A leucine just past a short proline-leucine-histidine loop is the landmark of this site, and a helix of the starting binder lies across it. The target is the small subunit of nitrite reductase (NADH) from Actinomycetes, and the binder is a 78-residue minibinder. Every structure and binding outcome here is computed; none is measured.

Target sequence: MNGTTSPTASPTAVCRVEDLPVGEGRTYVVDGEQVALFRHRSGRVSAVQAACPHAGGPLADGQVDERVVVCPLHLATFDLTTGESAGGEGPIAVHPCRVTTDGLVEVSL

Starting binder: QKLGKPVHHDNFDAPLMNLIGELLKSDEGKEIWRQYIQKTLYEKQGLSESFSAEFAIAVVKKMEKLYKKFVRVKKENQ

Backbone model:
């Protein structure tokens, strides 16, 4: 648990963690919103808005590591924890998410 | 609980894709693009120099993939 209450919405089970290739992203619709989900080499998952704020680029198709995602259109780079960009393009929405003991990825919008 | 399926979003920025396609035609063009990416990541996006060099290689691969998708989608829509 992230140690905070997340009362804005109940967590939504979106997919199995095995549905996400390691080091890649996939876009899902969660409660009517498009969300980019990433599975990291560590086993951690990240969830952010699907569209880059610069020009609407598909963040799920971006290069990612444990800390950042790089939008494939114009290289806007965003911190996956804070949503901020040193290049000034952000912030992007970052959504709480986790992998359950049953292997599901849950996202809280 | 019903689980979702991934969706596809095809915002390509066609002028950019056409430029990338020209650069991808040769090893020289790919190297120009890789150097541009590395410089942008390091200087404008705040990544360390060594990390930017490593990431630029991976970013070129992601852009090649996106370009191939762009070409495929463009043909299917004609």
């Amino acid at each position: 648990m992230n140690g905070t209450t997340s009362p804005t919405a109940s967590p939504t089970a979106v997919c199995r963690v095995e549905d996400l290739p390691v080091g890649e992203g996939r876009t899902y619709v969660v409660d009517g919103e498009q969300v980019a989900l990433f599975r990291h080499r560590s086993g951690r998952v990240s969830a952010v808005q699907a569209a880059c704020p610069h020009a609407g680029g598909p963040l799920a198709d971006g290069q990612v590591d444990e800390r950042v995602v790089v939008c494939p259109l114009h290289l806007a780079t965003f911190d996956l924890t804070t949503g901020e960009s040193a290049g000034g393009e952000g912030p992007i929405a970052v959504h709480p998410c986790r992998v359950t003991t049953d292997g599901l990825v849950e996202v809280s919008l | 609980q019903k689980l979702g399926k991934p969706v596809h979003h095809d915002n390509f920025d066609a002028p950019l894709m056409n430029l990338i396609g020209e650069l991808l035609k040769s090893d020289e063009g790919k190297e120009i693009w890789r150097q541009y990416i590395q410089k942008t990541l390091y200087e404008k996006q705040g990544l360390s120099e060594s990390f930017s060099a490593e990431f630029a290689i991976a970013v070129v691969k992601k852009m090649e993939k996106l370009y191939k998708k762009f070409v495929r989608v463009k043909k299917e829509n004609q």

The binder's opening loop runs along target V14 and T27, and its first helix meets target L73 and H74. Its second helix covers the landmark L75, while its third lies over target Q63, V70 and P72. Each variant is built on, and compared with, the best design so far, called the reference. Changes always name binder residues.

Following L3F, how does the binder compare with the starting design?

Prediction: It binds comparably. In the opening loop, phenylalanine keeps leucine's contacts with target A13, V14, C15 and L104 and also reaches R16. Neighbouring binder G4 loses its backbone hydrogen bond to target V14, which may offset the extra packing. L3 stays.

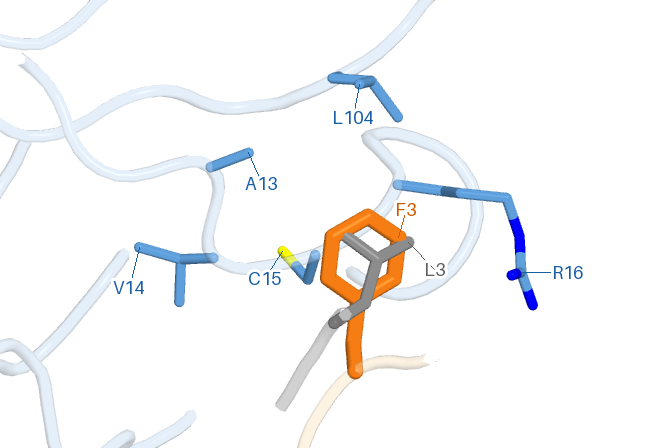
L3F beside target A13, V14, C15, R16 and L104, with the old side chain gray, the new one orange and target residues blue. Each close-up shows one of several predicted models, with close polar atoms joined by dashes; the discussion ignores those that don't recur across predictions.

With Y36A and V59K, would you call the result a stronger or weaker binder?

Prediction: Much weaker. In the reference, Y36 in the second helix rests on target L75, and V59 in the third on target Q63. The variant cannot be placed reliably. Removing an aromatic ring or pushing a charge into the interface could each be responsible, and neither change is kept.

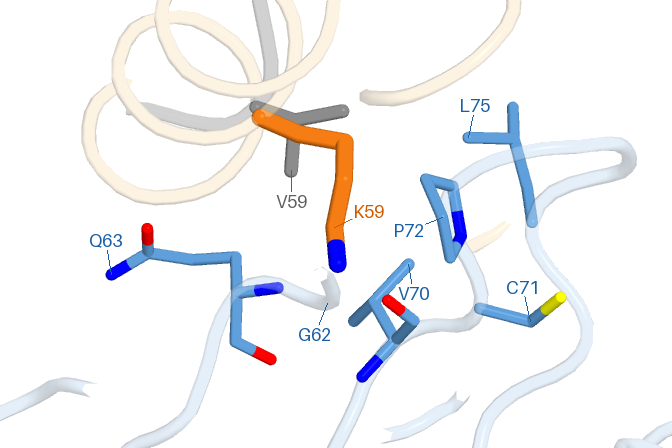
V59K, laid onto the reference pose, near target Q63, V70, P72 and L75.

What does K44Q do to binding?

Prediction: Nothing notable; binding holds steady. Lysine and glutamine alike only graze target A86 and G87 from the second helix, so the charge probably matters little here. The reference stands.

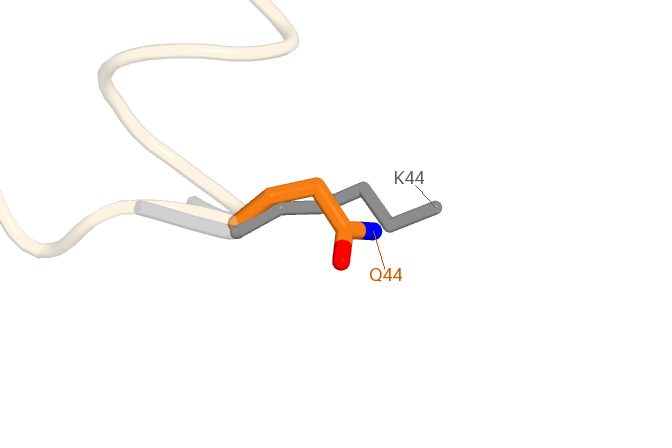
K44Q, with no target residue near enough to be drawn.

Tighter or looser binding after G4M and F12I?

Prediction: Neither, really. In the opening loop, methionine preserves the backbone hydrogen bond to target V14 and adds packing against V14 and Y28. Position 12 trades a glancing touch on target L73 for contact with P58. However, binder N11 and D13 lose hydrogen bonds to target G56 and H74, respectively, perhaps cancelling the gains. Both changes are dropped.

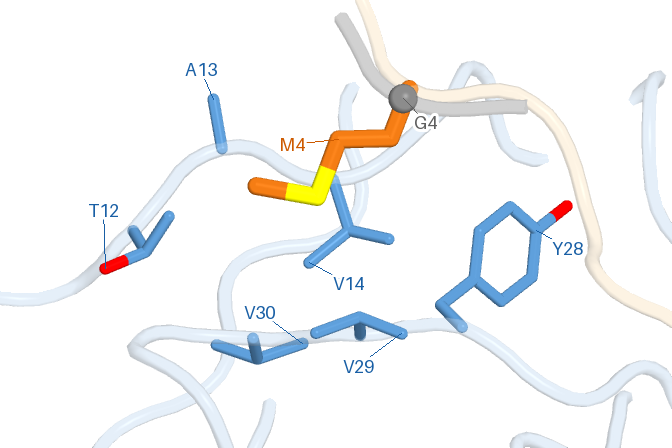
G4M near target A13, V14, Y28 and V29.

Is F55I together with M63Y harmful or helpful to the complex?

Prediction: Harmful. Both sit in the third helix. The F55 ring spans target Q63, V64, D65, V68 and V70, whereas isoleucine reaches only Q63 and V70. Tyrosine packs against target P72 and hydrogen-bonds to its backbone, where methionine made little contact, but binder Y36 leaves target L75. Lost packing plausibly outweighs the new bond, though the changes cannot be judged separately. Neither is kept.

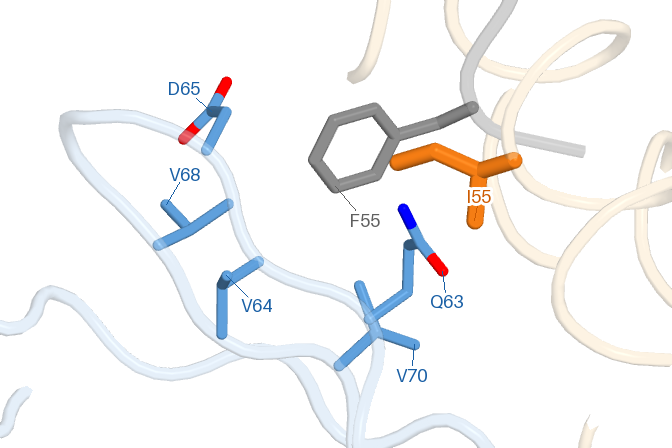
F55I beside target Q63, V64, D65, V68 and V70.

Following K5M and L47F, how does the binder compare with the reference?

Prediction: It binds worse. Position 5 skims target T27 and Y28 either way. In the loop after the second helix, phenylalanine adds target V68 to leucine's contact with T77. Meanwhile, binder Q45 loses its packing on target A76 and its bond to the T77 backbone, and binder D13 its bond to target H74. These indirect losses may explain the decline, and the pair is discarded.

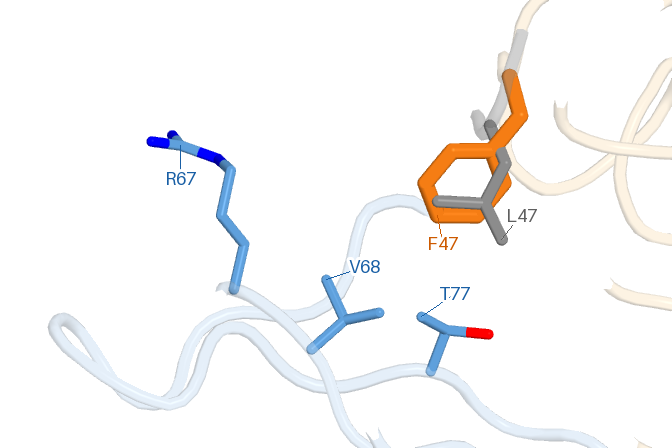
L47F near target R67, V68 and T77.

If H9V and V59L are made, is the result a stronger or weaker binder?

Prediction: Stronger. In the opening loop, histidine hardly reaches target T27, Q34 and P58, while valine settles against T27 and P58. In the third helix, the longer leucine extends beyond target Q63 to G62, V70 and P72, and binder K62 gains a hydrogen bond to the target G62 backbone. A closer nonpolar fit at either position could account for the gain. This variant becomes the reference.

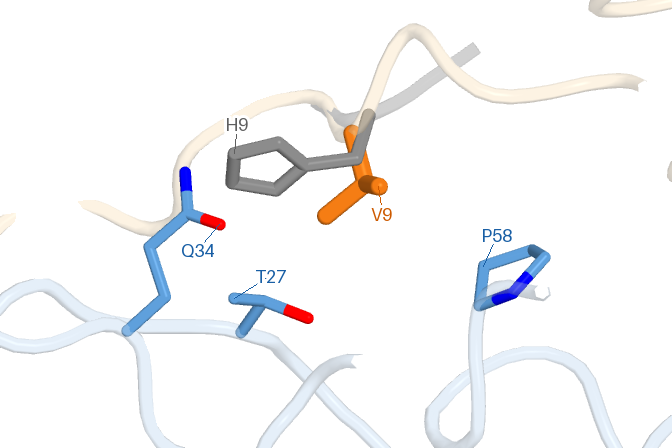
H9V beside target T27, Q34 and P58.

What does L59I do to binding?

Prediction: Binding holds steady. Isoleucine, which branches nearer the backbone, keeps target Q63 and V70 but exchanges G62 and P72 for L75. Binder K62 loses its bond to target G62, and binder L66 its contact with target P58. The position seems to accept either shape, and L59 stays.

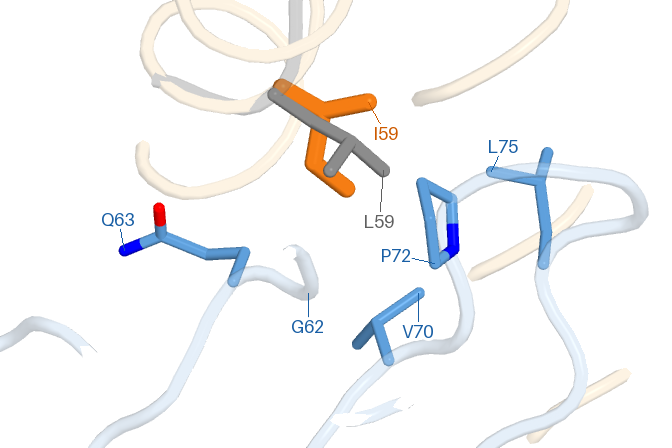
L59I among target G62, Q63, V70, P72 and L75.

Tighter or looser binding after L47F alone?

Prediction: Neither, really. Leucine now only brushes target V68, V70 and T77, and phenylalanine rests on T77. Binder Q45 again loses contacts with target A76 and T77, while binder F12 gains packing on target G56, P58 and L73, possibly in compensation. Because the reference has changed, this does not prove that K5M causes the earlier decline. L47 remains.

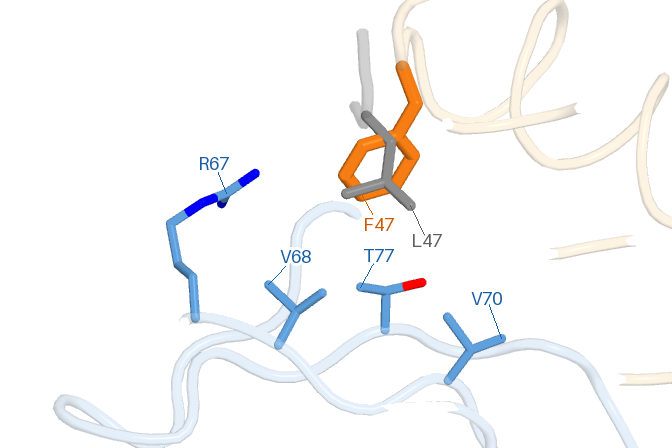
L47F beside target R67, V68, V70 and T77.

Is L41E harmful or helpful to the complex?

Prediction: Very harmful. L41 in the second helix sits against target V70, and with glutamate no dependable bound arrangement emerges. A carboxylate pressed against valine would give up water without finding a polar partner, a likely reason for the loss. Leucine is retained.

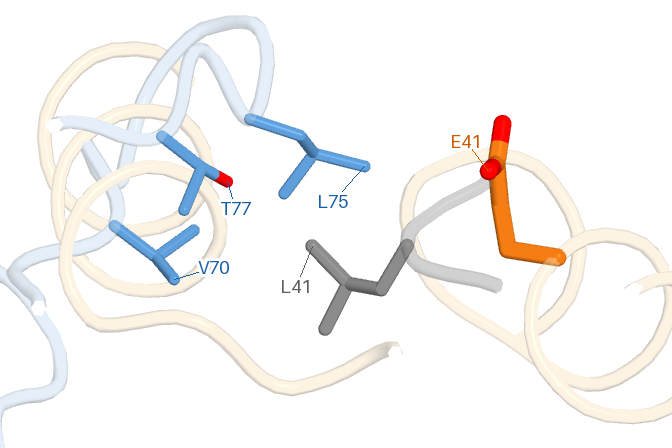
L41E, laid onto the reference pose, near target V70, L75 and T77.

Following M63N, how does the binder compare with the reference?

Prediction: It binds better. Methionine leans on target P72, whereas asparagine's amide hydrogen-bonds to that residue's backbone. Binder F12 gains packing on target P58 and L73, and binder M17 on L73, although binder L59 leaves target V70. Tyrosine also bonds to P72 in the weaker variant with F55I, so the benefit may depend on a compact donor or intact packing nearby. M63N is carried forward.

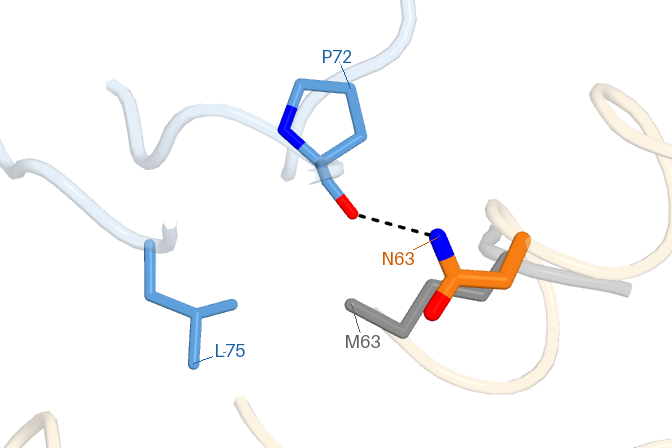
M63N beside target P72 and L75.

With L16W and F55K, would you expect a stronger or weaker binder?

Prediction: Far weaker. In the reference, L16 in the first helix meets target L73 and H74, and binder F55 covers target Q63, D65, V68 and V70. The variant yields no trustworthy complex. Tryptophan may crowd the target loop, or lysine may be a poor substitute for a ring lying over valines. Both are rejected.

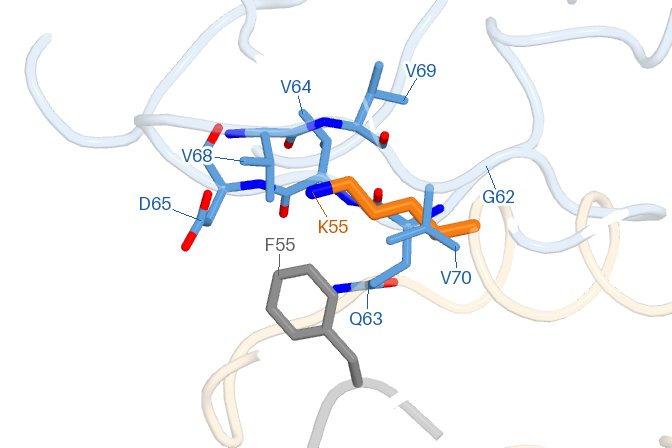
F55K, laid onto the reference pose, near target Q63, D65, V68 and V70.

What does L41D do to binding?

Prediction: It weakens binding severely. As with glutamate, replacing the leucine that touches target V70 leaves the binder's placement uncertain. Acids of both lengths fare badly, which points to unwelcome charge or lost nonpolar contact more than to reach. L41 stays.

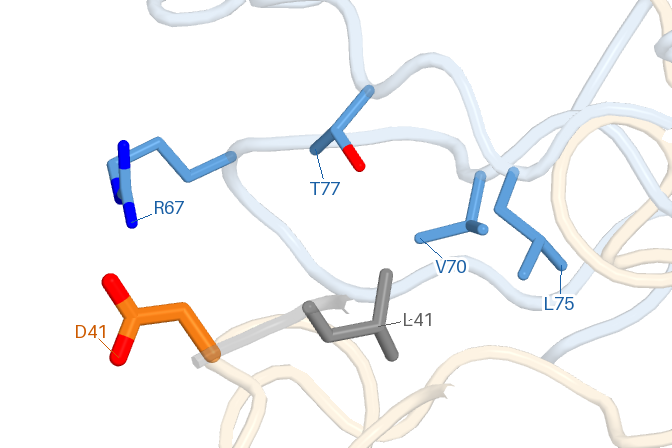
L41D, laid onto the reference pose, near target R67, V70, L75 and T77.

Tighter or looser binding after K62R?

Prediction: Neither, really. From the third helix, both side chains hydrogen-bond to target Q63 and the backbones of G23 and G62. Arginine adds packing on Q63, amid scattered gains and losses elsewhere. Either positively charged donor seems to do the job, and K62 is kept.

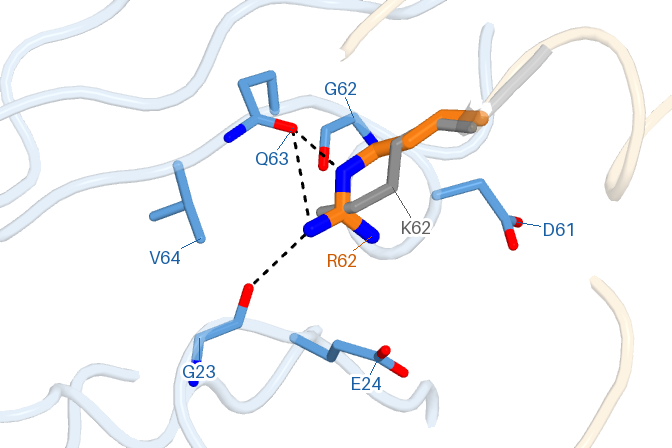
K62R near target G23, E24, G62 and Q63.

Is Q45I together with L66I harmful or helpful to the complex?

Prediction: Strongly harmful. Q45 in the second helix lies against target A76 and T77 and hydrogen-bonds to S85, E89 and the T77 backbone. L66 in the third touches target P58, D61 and P72. The variant has no reliable pose to inspect. Isoleucine cannot supply glutamine's side-chain bonds, though altered branching at position 66 may also contribute. Neither change is adopted.

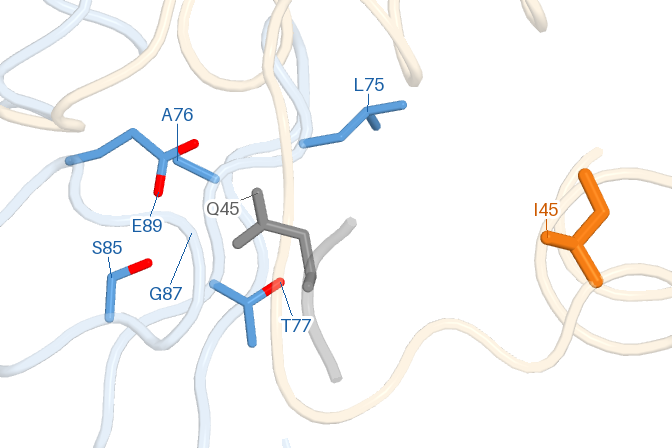
Q45I, laid onto the reference pose, near target A76, T77, S85 and E89.

Following L47Y, how does the binder compare with the reference?

Prediction: It binds comparably. Tyrosine rests on target T77, as leucine does in this reference. Binder Q45 trades its packing on target A76 and T77 and its bond to S85 for new bonds to T77 and the L75 backbone. A ring in this loop again seems to rearrange contacts without net benefit, so L47 stays.

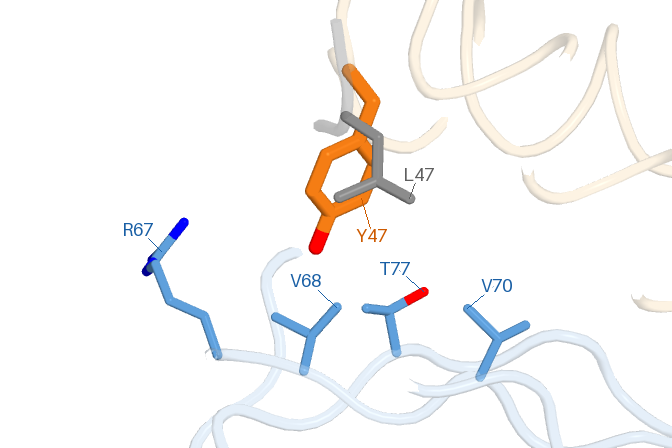
L47Y beside target R67, V68, V70 and T77.

If Q45M is made, is the result a stronger or weaker binder?

Prediction: Much weaker. Methionine is close to glutamine in size but lacks the amide that bonds to target S85, E89 and the T77 backbone, and no convincing complex emerges. This single change suggests that the position needs polar bonding as well as bulk. Q45 is retained.

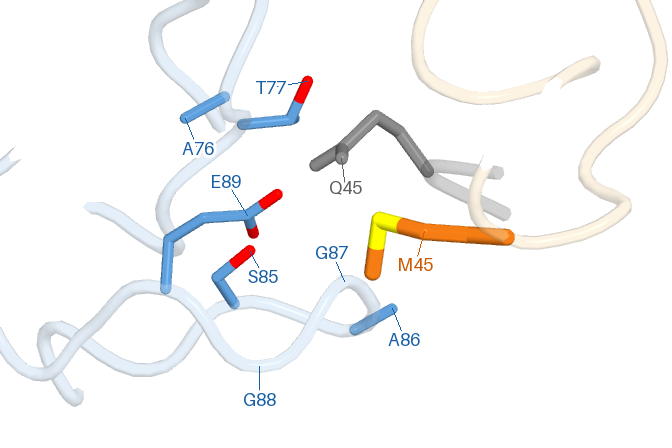
Q45M, laid onto the reference pose, near target A76, T77, S85 and E89.

What does K69R do to binding?

Prediction: It strengthens binding. Both residues form a salt bridge from the third helix to target D61. Elsewhere, binder V9, N11 and L59 gain packing on target A50, G56 and V70, respectively, while binder V9 leaves target T27 and binder F12 leaves target P58 and L73. Arginine's flat guanidinium may pair better with the carboxylate, but the contacts alone do not explain the gain. K69R joins the reference.

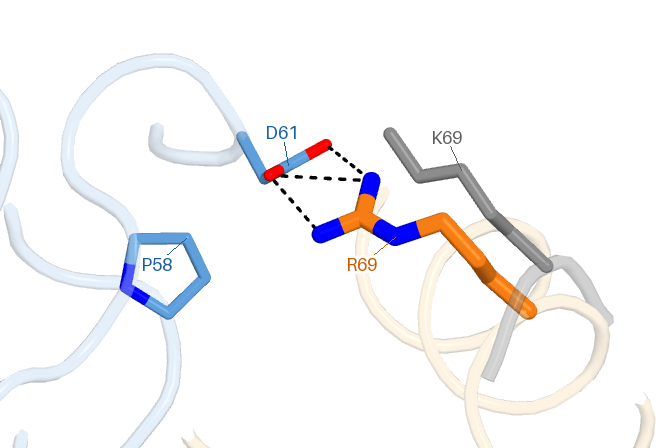
K69R beside target P58 and D61.

Tighter or looser binding after G4P?

Prediction: Neither, really. Proline has no backbone NH, and glycine's hydrogen bond to target V14 gives way to packing on the same residue. Binder L3 also loses touch with target L104. The new packing or a stiffer loop may make up the difference. G4 stays.

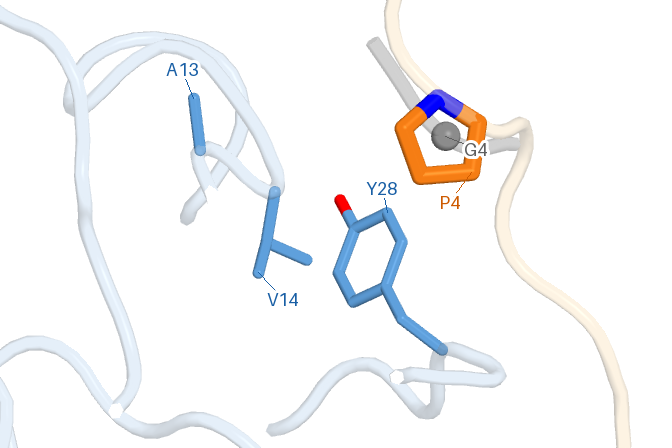
G4P near target A13, V14 and Y28.

The best design overall carries H9V, V59L, M63N and K69R. It is predicted to bind far better than the start, with a confidently modelled interface.

Final binder: QKLGKPVHVDNFDAPLMNLIGELLKSDEGKEIWRQYIQKTLYEKQGLSESFSAEFAIALVKKNEKLYKRFVRVKKENQ

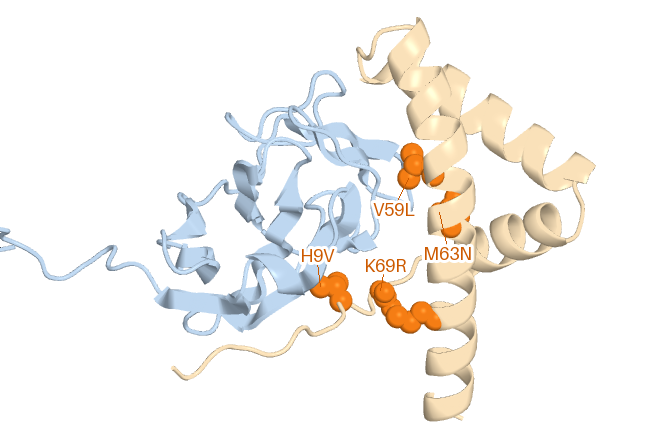
The whole final complex, with the target pale blue, the binder pale orange and side chains that differ from the start as orange spheres.

For this target, the predictions favor a nonpolar centre surrounded by well-placed polar groups. At the centre, they favor binder L41 against target V70, a broad ring at binder position 55 over target V68 and V70, and leucine or isoleucine at position 59. Binder Y36, I37 and T40 cover target L75, and binder L16 meets target L73 and H74, though none of these is tested alone. The opening loop pairs with the target through the backbone at binder G4 and V7, and valine at position 9 is favored in combination with V59L.

Around that centre, the predictions favor glutamine at binder position 45 for target T77 and E89, lysine or arginine at 62 for the target G23 and G62 backbones, asparagine at 63 for the target P72 backbone, and arginine at 69 for target D61. The substitutions tried at binder positions 3, 4, 44 and 47 offer no predicted gain. The clearest things to avoid are an acid at 41 and a nonpolar side chain at 45. Evidence from paired changes also argues against giving up the rings at 36 and 55 or placing lysine at 55 or 59.